# Reading a nanobody interface on ApaG

The nanobody covered a patch of neighbouring β-strands and adjoining loops on ApaG, a protein from Gammaproteobacteria. This surface mixes small side chains and accessible backbone with aromatic, aliphatic and charged groups.

Target sequence: MNTAQLKLQQSIEVKVQPRYLPEHSNEELAEYTFAYTVRIANNSEQSVQLLARHWIITDGNNTIREVEGEGVVGQQPDIMPGESYSYSSGAILSTKTGTMEGSYKMRSFEGVDFNAIIEPFGLVHPNSLQ

Starting nanobody: QVQLVETGGGLVQAGGSLRLSCATSGFTLSLYNGGWYRQAPGKERELVASITFDGITNYADSVKGRFTISRDNAKNTISLEMNSLKPDDTAVYYCNIINIFSGGKDNWGQGTQVTVSS

Backbone model:
């Protein structure tokens, strides 16, 4: 990773707020549904485009799944300098707890490809906090 | 089976308004993200507005402040209210929905024509 890529990576802030969806879960079948809201802030001086996503999902039994795909929610948004893009999506776990982490593949207006990092966060059923 | 039907298109004078509606059936809309796209002749299809299952909206810069996307999960509809229409808004408008889990496949309507005359 070169200096330009590192500067761009460090200028993209990714914040995720997960939540449990009891009305869309089935505890008898061990189907625990979570939503997560992502905010991607572009603190660089260039426009960037989100091209692809890579999620690593680890459940409470340490089983790992990976999800890769173009865009997010069917879109490859451009994010202008100083602006942010927000979206929501979901995951179903077979355990009451798990984690998600990963990256977005991004491209700057000048054509530099880089990754925006998604730091690990927890998916936690409310009763698991006790 | 998932079905999408767009209505509300038509011919309107510049400065006028239209409301597009996307009726969805064959599924429960509450776990789908949705949006409206448009395509003018000789142009690529572009996002106009999107709305997540929980109500987060995004708009193309060209329509901010003029268009409003909304959803009604009880009626299984996603709507686009278009105000202050300009000739550049002339296009076929398409409704799209995507399940929020996994890389869900896009579901598209047949499109509805919007023509804005000067």
């Amino acid at each position: 990773m070169n200096t330009a890529q590192l500067k761009l990576q460090q200028s993209i802030e990714v914040k995720v707020q997960p939540r449990y969806l009891p009305e869309h879960s089935n505890e008898e079948l061990a189907e625990y549904t979570f939503a997560y809201t992502v905010r991607i802030a572009n603190n660089s001086e260039q426009s960037v485009q989100l091209l692809a996503r890579h999620w690593i999902i680890t459940d409470g039994n340490n089983t790992i799944r990976e999800v890769e795909g173009e865009g997010v929610v069917g879109q490859q948004p451009d994010i202008m300098p100083g602006e942010s893009y927000s979206y929501s999506s979901g995951a179903i776990l077979s355990t009451k707890t798990g984690t998600m982490e990963g990256s977005y593949k991004m491209r700057s207006f000048e054509g530099v490809d880089f990754n925006a990092i998604i730091e690990p966060f927890g998916l936690v059923h409310p009763n698991s906090l006790q | 089976q998932v079905q999408l039907v767009e209505t509300g298109g038509g011919l309107v004078q510049a400065g006028g308004s239209l409301r597009l509606s996307c009726a969805t059936s064959g599924f429960t809309l509450s776990l789908y993200n949705g949006g409206w796209y448009r395509q003018a002749p000789g142009k690529e299809r572009e996002l106009v507005a999107s709305i997540t299952f929980d109500g987060i909206t995004n708009y193309a810069d060209s329509v901010k402040g003029r268009f409003t996307i909304s959803r009604d999960n009880a009626k299984n509809t996603i709507s686009l209210e278009m105000n202050s229409l300009k000739p550049d808004d002339t296009a076929v408008y398409y409704c799209n929905i995507i399940n929020i889990f996994s890389g869900g496949k896009d579901n598209w309507g047949q499109g509805t024509q919007v023509t804005v005359s000067s």

Every structure and binding effect here was computed, not measured. Numbering runs sequentially along each chain, with no antibody scheme. All substitutions were in the binder, and ApaG residues are labelled "target". Each design was built on and compared with the best one so far, the template; its substitutions were dropped unless it became the new template.

## 1. N33A/F101L

N33A/F101L, in CDR1 and CDR3, strongly disfavored predicted binding. N33 had hydrogen-bonded to the backbone of target S88, while F101 lay against target T33, G90, A91 and I92. The variant could not be placed reliably. Alanine cannot make that side-chain bond and leucine offers less surface, so either could have been responsible.

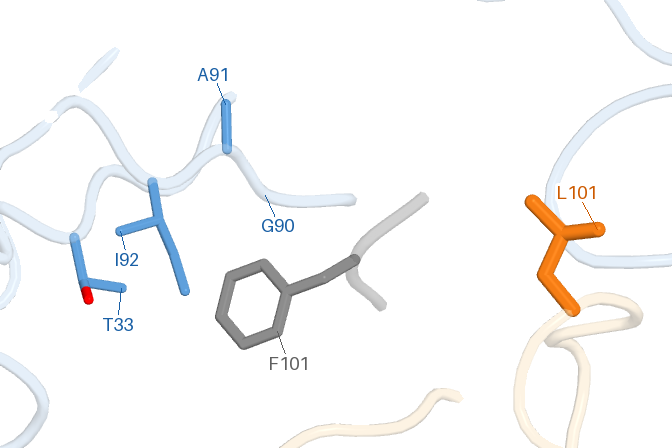
F101L laid onto the earlier pose by target T33, G90, A91 and I92, with the old side chain gray, the new one orange and target residues blue. The close-ups each come from a single predicted structure, whose polar contacts are dashed; a bond that most other predictions lack is treated as absent in the text.

## 2. G103E

Let's talk about G103E in CDR3. It helped predicted binding and became the template. Glycine had only grazed target R53, and glutamate grazed both R53 and V67. Attraction between the acid and the arginine is a plausible reason, although no salt bridge appeared in this model.

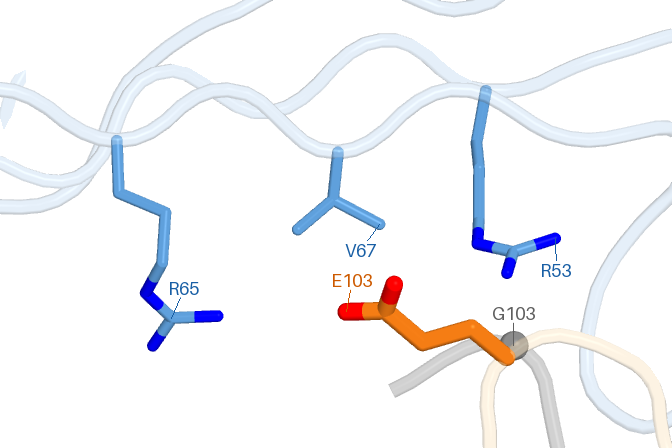
G103E near target R53, R65 and V67.

## 3. S30R

Per the model, binding after S30R in CDR1 moved sharply downward. Serine had brushed target H24, whereas arginine packed against it and formed a hydrogen bond. The contacts looked richer, so they don't explain the loss.

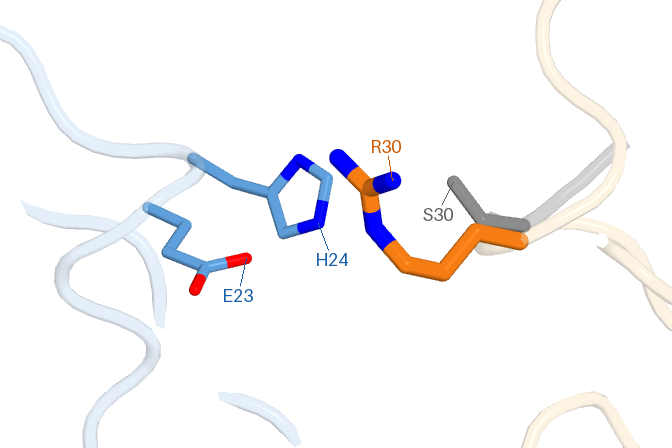
S30R beside target E23 and H24.

## 4. I100F

The sequence containing I100F in CDR3 was predicted to bind much more loosely. I100 had rested on target S89 and G90, hydrogen-bonding to both through its own backbone. With phenylalanine, no trustworthy pose emerged. The bigger ring may have kept the loop from approaching that strand closely.

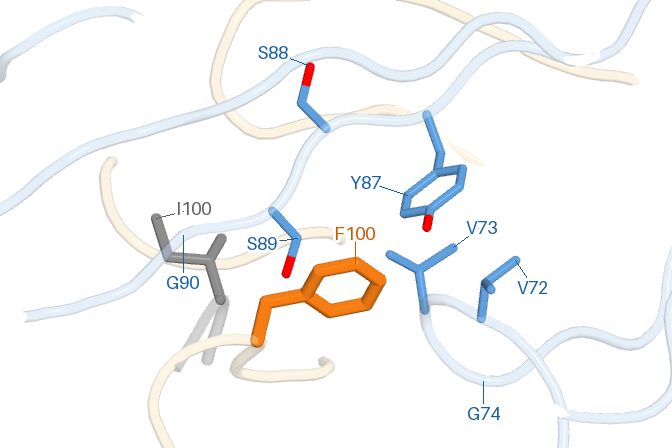
I100F laid onto the earlier pose near target V73, S89 and G90.

## 5. N58D

N58D in CDR2 heavily disfavored modelled binding. Asparagine had packed against target Y85 and hydrogen-bonded to the S86 backbone; the aspartate variant found no dependable placement. The two residues are similar in shape, which suggests that the amide's hydrogen-bond donor or its neutrality mattered.

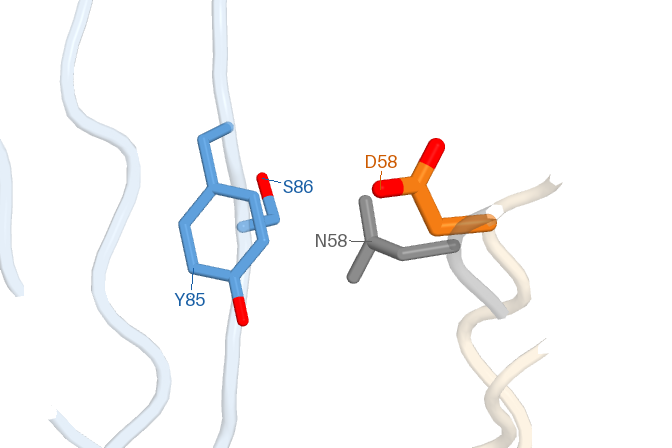
N58D beside target Y85 and S86.

## 6. N33D/G104D

Next, consider N33D/G104D. The pair badly hurt predicted binding and left the pose uncertain. N33 had bonded to the target S88 backbone, while G104 in CDR3 had no lasting contact. Losing the amide is the likelier cause, though this design could not separate the two.

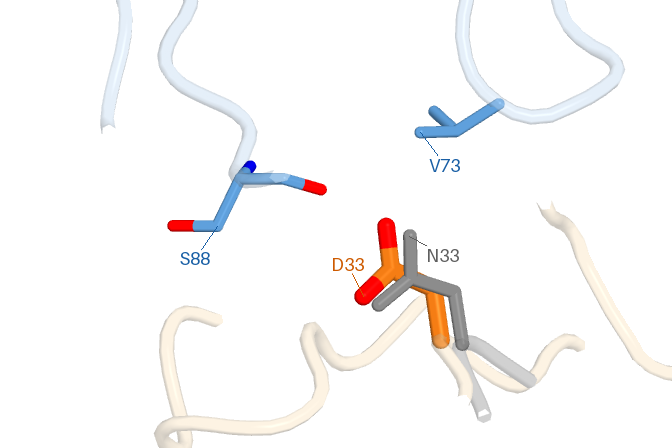
N33D laid onto the earlier pose near target V73 and S88.

## 7. D54Q

After D54Q in CDR2, computed binding fell steeply. D54 had hydrogen-bonded to target S88, and in the starting design it also formed a salt bridge with target R19. Glutamine gave no convincing pose, perhaps because this spot needs a short, charged side chain.

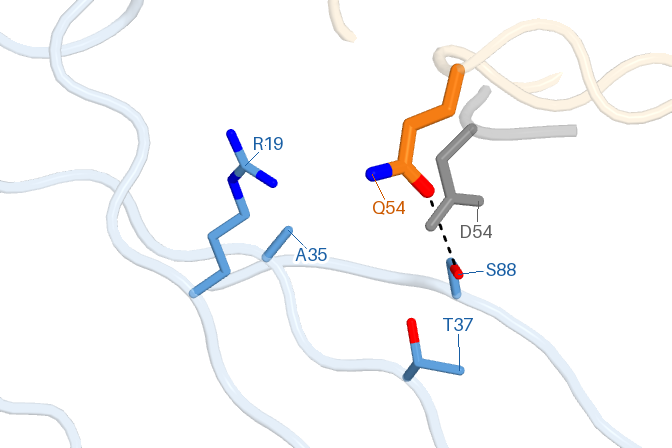
D54Q among target R19, A35, T37 and S88.

## 8. T52H

The design carrying T52H in CDR2 was expected to bind far more weakly. Threonine had packed against target Y87 and S88. Histidine kept the Y87 contact and bonded to the S88 backbone, and D54 gained a bond to target T37, but I56 came off target Y87. The larger ring probably disturbed the loop's fit.

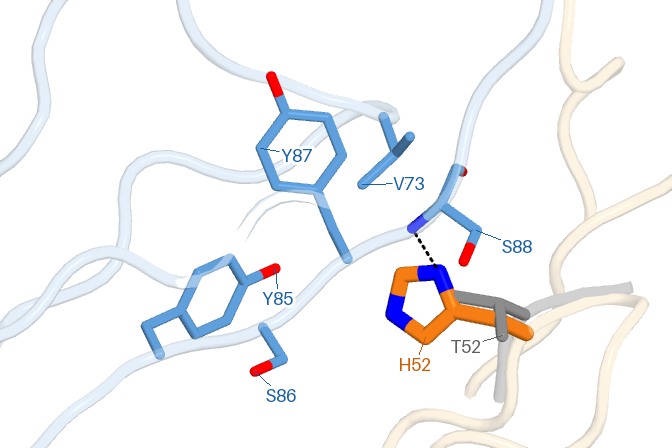
T52H beside target S86, Y87 and S88.

## 9. N58S/F101S

N58S/F101S strongly disfavored binding in the prediction, and the complex could not be modelled with confidence. Serine may be too short both to bridge target Y85 and S86 as N58 had and to cover F101's patch. Their separate costs remained unknown.

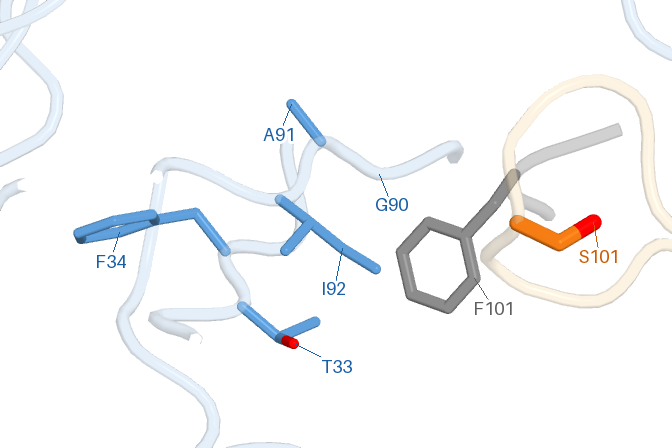
F101S near target T33, G90, A91 and I92.

## 10. L31Y/G104D

Now take L31Y/G104D. It improved predicted binding and became the template. In CDR1, L31 had packed on target H24; tyrosine reached target L21 as well, and F101 picked up both residues. D104 made no steady contact. Extra packing might explain the gain, but neither substitution was isolated. Tolerance of D104 here did point toward N33D as the problem in design 6.

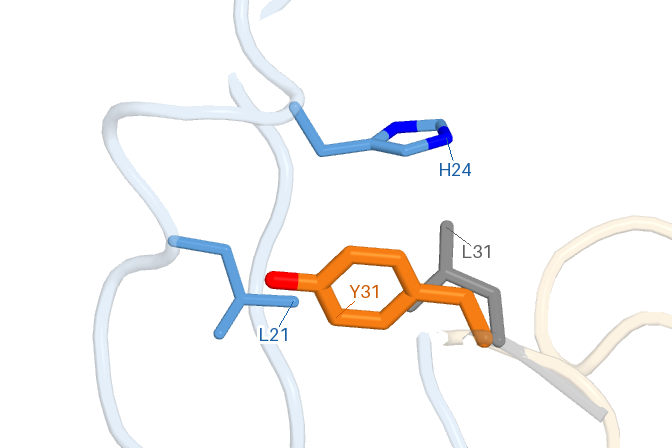
L31Y beside target L21 and H24.

## 11. Y31L/D106Q

With Y31L/D106Q, modelled binding moved upward, making this the template. Restoring leucine left position 31 on target H24 alone, while Q106 in CDR3 skimmed target G74, where aspartate had made no steady contact. F101 lost target L21 and H24, and I100 lost its backbone bond to target G90. New packing joined F53 to target S89, I98 to target V73 and E103 to target R53. Tyrosine was evidently dispensable, although the gain cannot be assigned to D106Q alone.

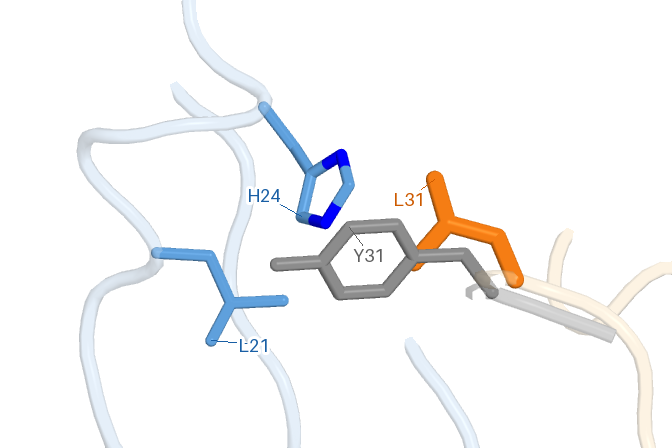
Y31L beside target L21 and H24.

## 12. I98L

The sequence containing I98L in CDR3 was predicted to bind about as tightly as the template, which was kept. Both isomers packed against target V73, suggesting that branching mattered little. E103 gained packing and a hydrogen bond with that valine, to no clear benefit.

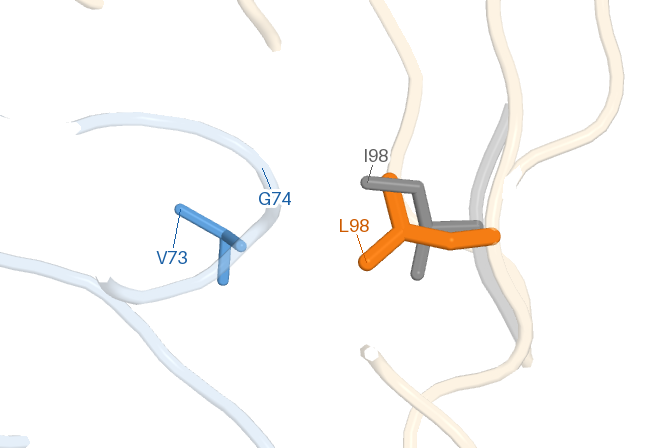
I98L beside target V73 and G74.

## 13. S30I/F53Y

S30I/F53Y markedly disfavored computed binding. Like serine, I30 only brushed target H24. In CDR2, F53 had covered target A35, S88 and S89, and tyrosine lost S89. The framework contacts shifted too: L47 and S50 let go of target Q75, while Y37 switched from target G74 to Q75. Either substitution could have contributed.

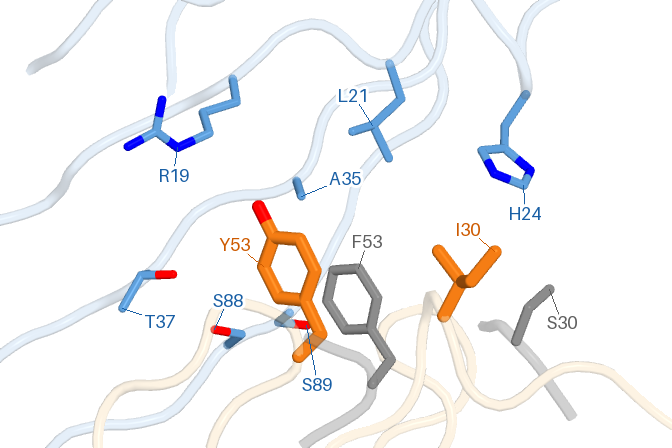
F53Y and S30I with target H24, A35, S88 and S89.

## 14. F53W

Let's look at F53W alone. It hurt predicted binding. Tryptophan kept target A35 and S88, reached R19 and L21, and hydrogen-bonded to S88, but left S89. Meanwhile D54 lost its bond to target S88 and I56 its packing on target Y87. The bulkier ring seemingly gained contacts at its neighbours' expense.

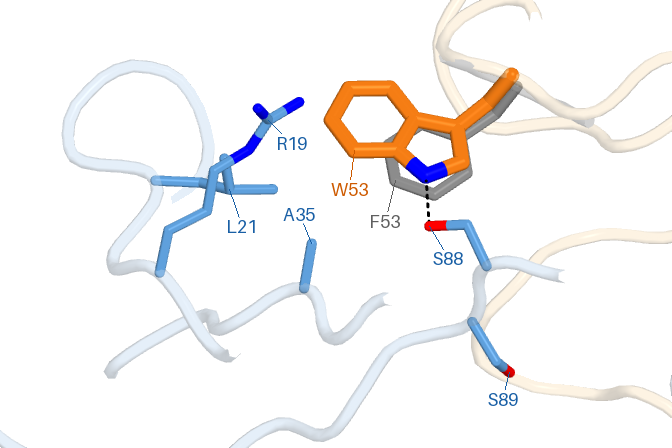
F53W among target R19, L21, A35, S88 and S89.

## 15. L29I/F53Y

Per the model, L29I/F53Y sent binding far downward. Position 29 in CDR1 had no steady target contact with either residue. Y53 again lost target S89, D54 lost its salt bridge to target R19, and S50 its bond to target Q75. Tyrosine was a recurring suspect, but L29I could have altered the loop internally.

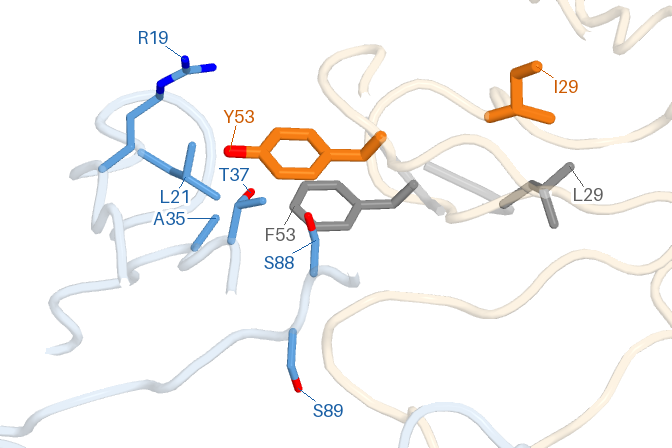
F53Y near target R19, A35, S88 and S89, in the design with L29I.

## 16. F53D/F101M

The design with F53D/F101M was expected to bind with roughly unchanged tightness, so the template stayed. D53 traded the ring's packing for a salt bridge to target R19 and a hydrogen bond to target S88. M101 covered the same target residues as phenylalanine. The framework contacts shifted as in design 13, so that shift alone need not be costly. A gain from one substitution could have masked a loss from the other.

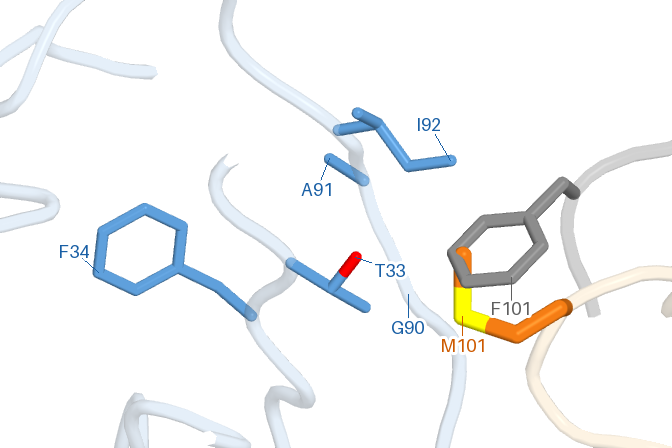
F101M against target T33, G90, A91 and I92.

## 17. G34A/F53Y

G34A/F53Y greatly disfavored predicted binding. Neither glycine nor alanine at CDR1 position 34 steadily touched the target. Y53 hydrogen-bonded to target R19 but lost S89, and I56 left target Y87. Every design with Y53 fared poorly, which implicates the added hydroxyl, though it was never tested alone.

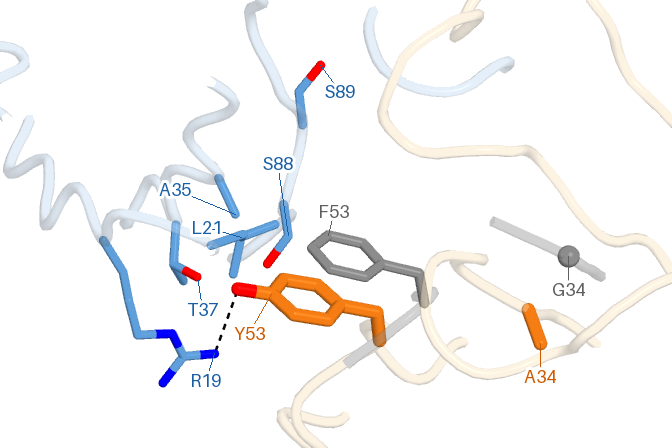
F53Y near target R19, A35, S88 and S89, in the design with G34A.

## The best design and what ApaG favors

Design 11 was the best overall, with much stronger predicted binding than the start and a confidently modelled interface. It carried G103E/G104D/D106Q.

Final nanobody: QVQLVETGGGLVQAGGSLRLSCATSGFTLSLYNGGWYRQAPGKERELVASITFDGITNYADSVKGRFTISRDNAKNTISLEMNSLKPDDTAVYYCNIINIFSEDKQNWGQGTQVTVSS

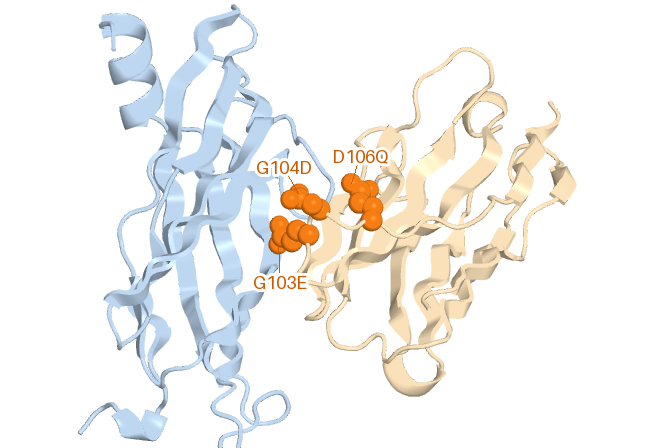
The final complex, with the target pale blue, the binder pale orange and side chains that differ from the start as orange spheres.

The predictions favored acidic CDR3 residues near target R53. In the final model, E103 and D104 both formed salt bridges with it, although neither had when first introduced, and E103 also hydrogen-bonded to target S89.

Along the target strand from Y85 to I92, the models preferred the original side chains: asparagine at binder positions 33 and 58 for backbone hydrogen bonds, compact T52 and I56 against target Y87, and I100 against target S89 and G90. A short acid at 54 suited target R19 and S88. Position 101 appeared to want a sizeable hydrophobe, and 98 accepted isoleucine or leucine. Phenylalanine suited 53, with aspartate tolerated alongside M101. Framework residues Y37, L47 and S50 met the target loop at G74 and Q75.

The predictions argued against extra bulk at 52, 53 and 100, arginine at 30, and giving up the amides at 33 and 58 or the acid at 54, even where a replacement made new contacts of its own.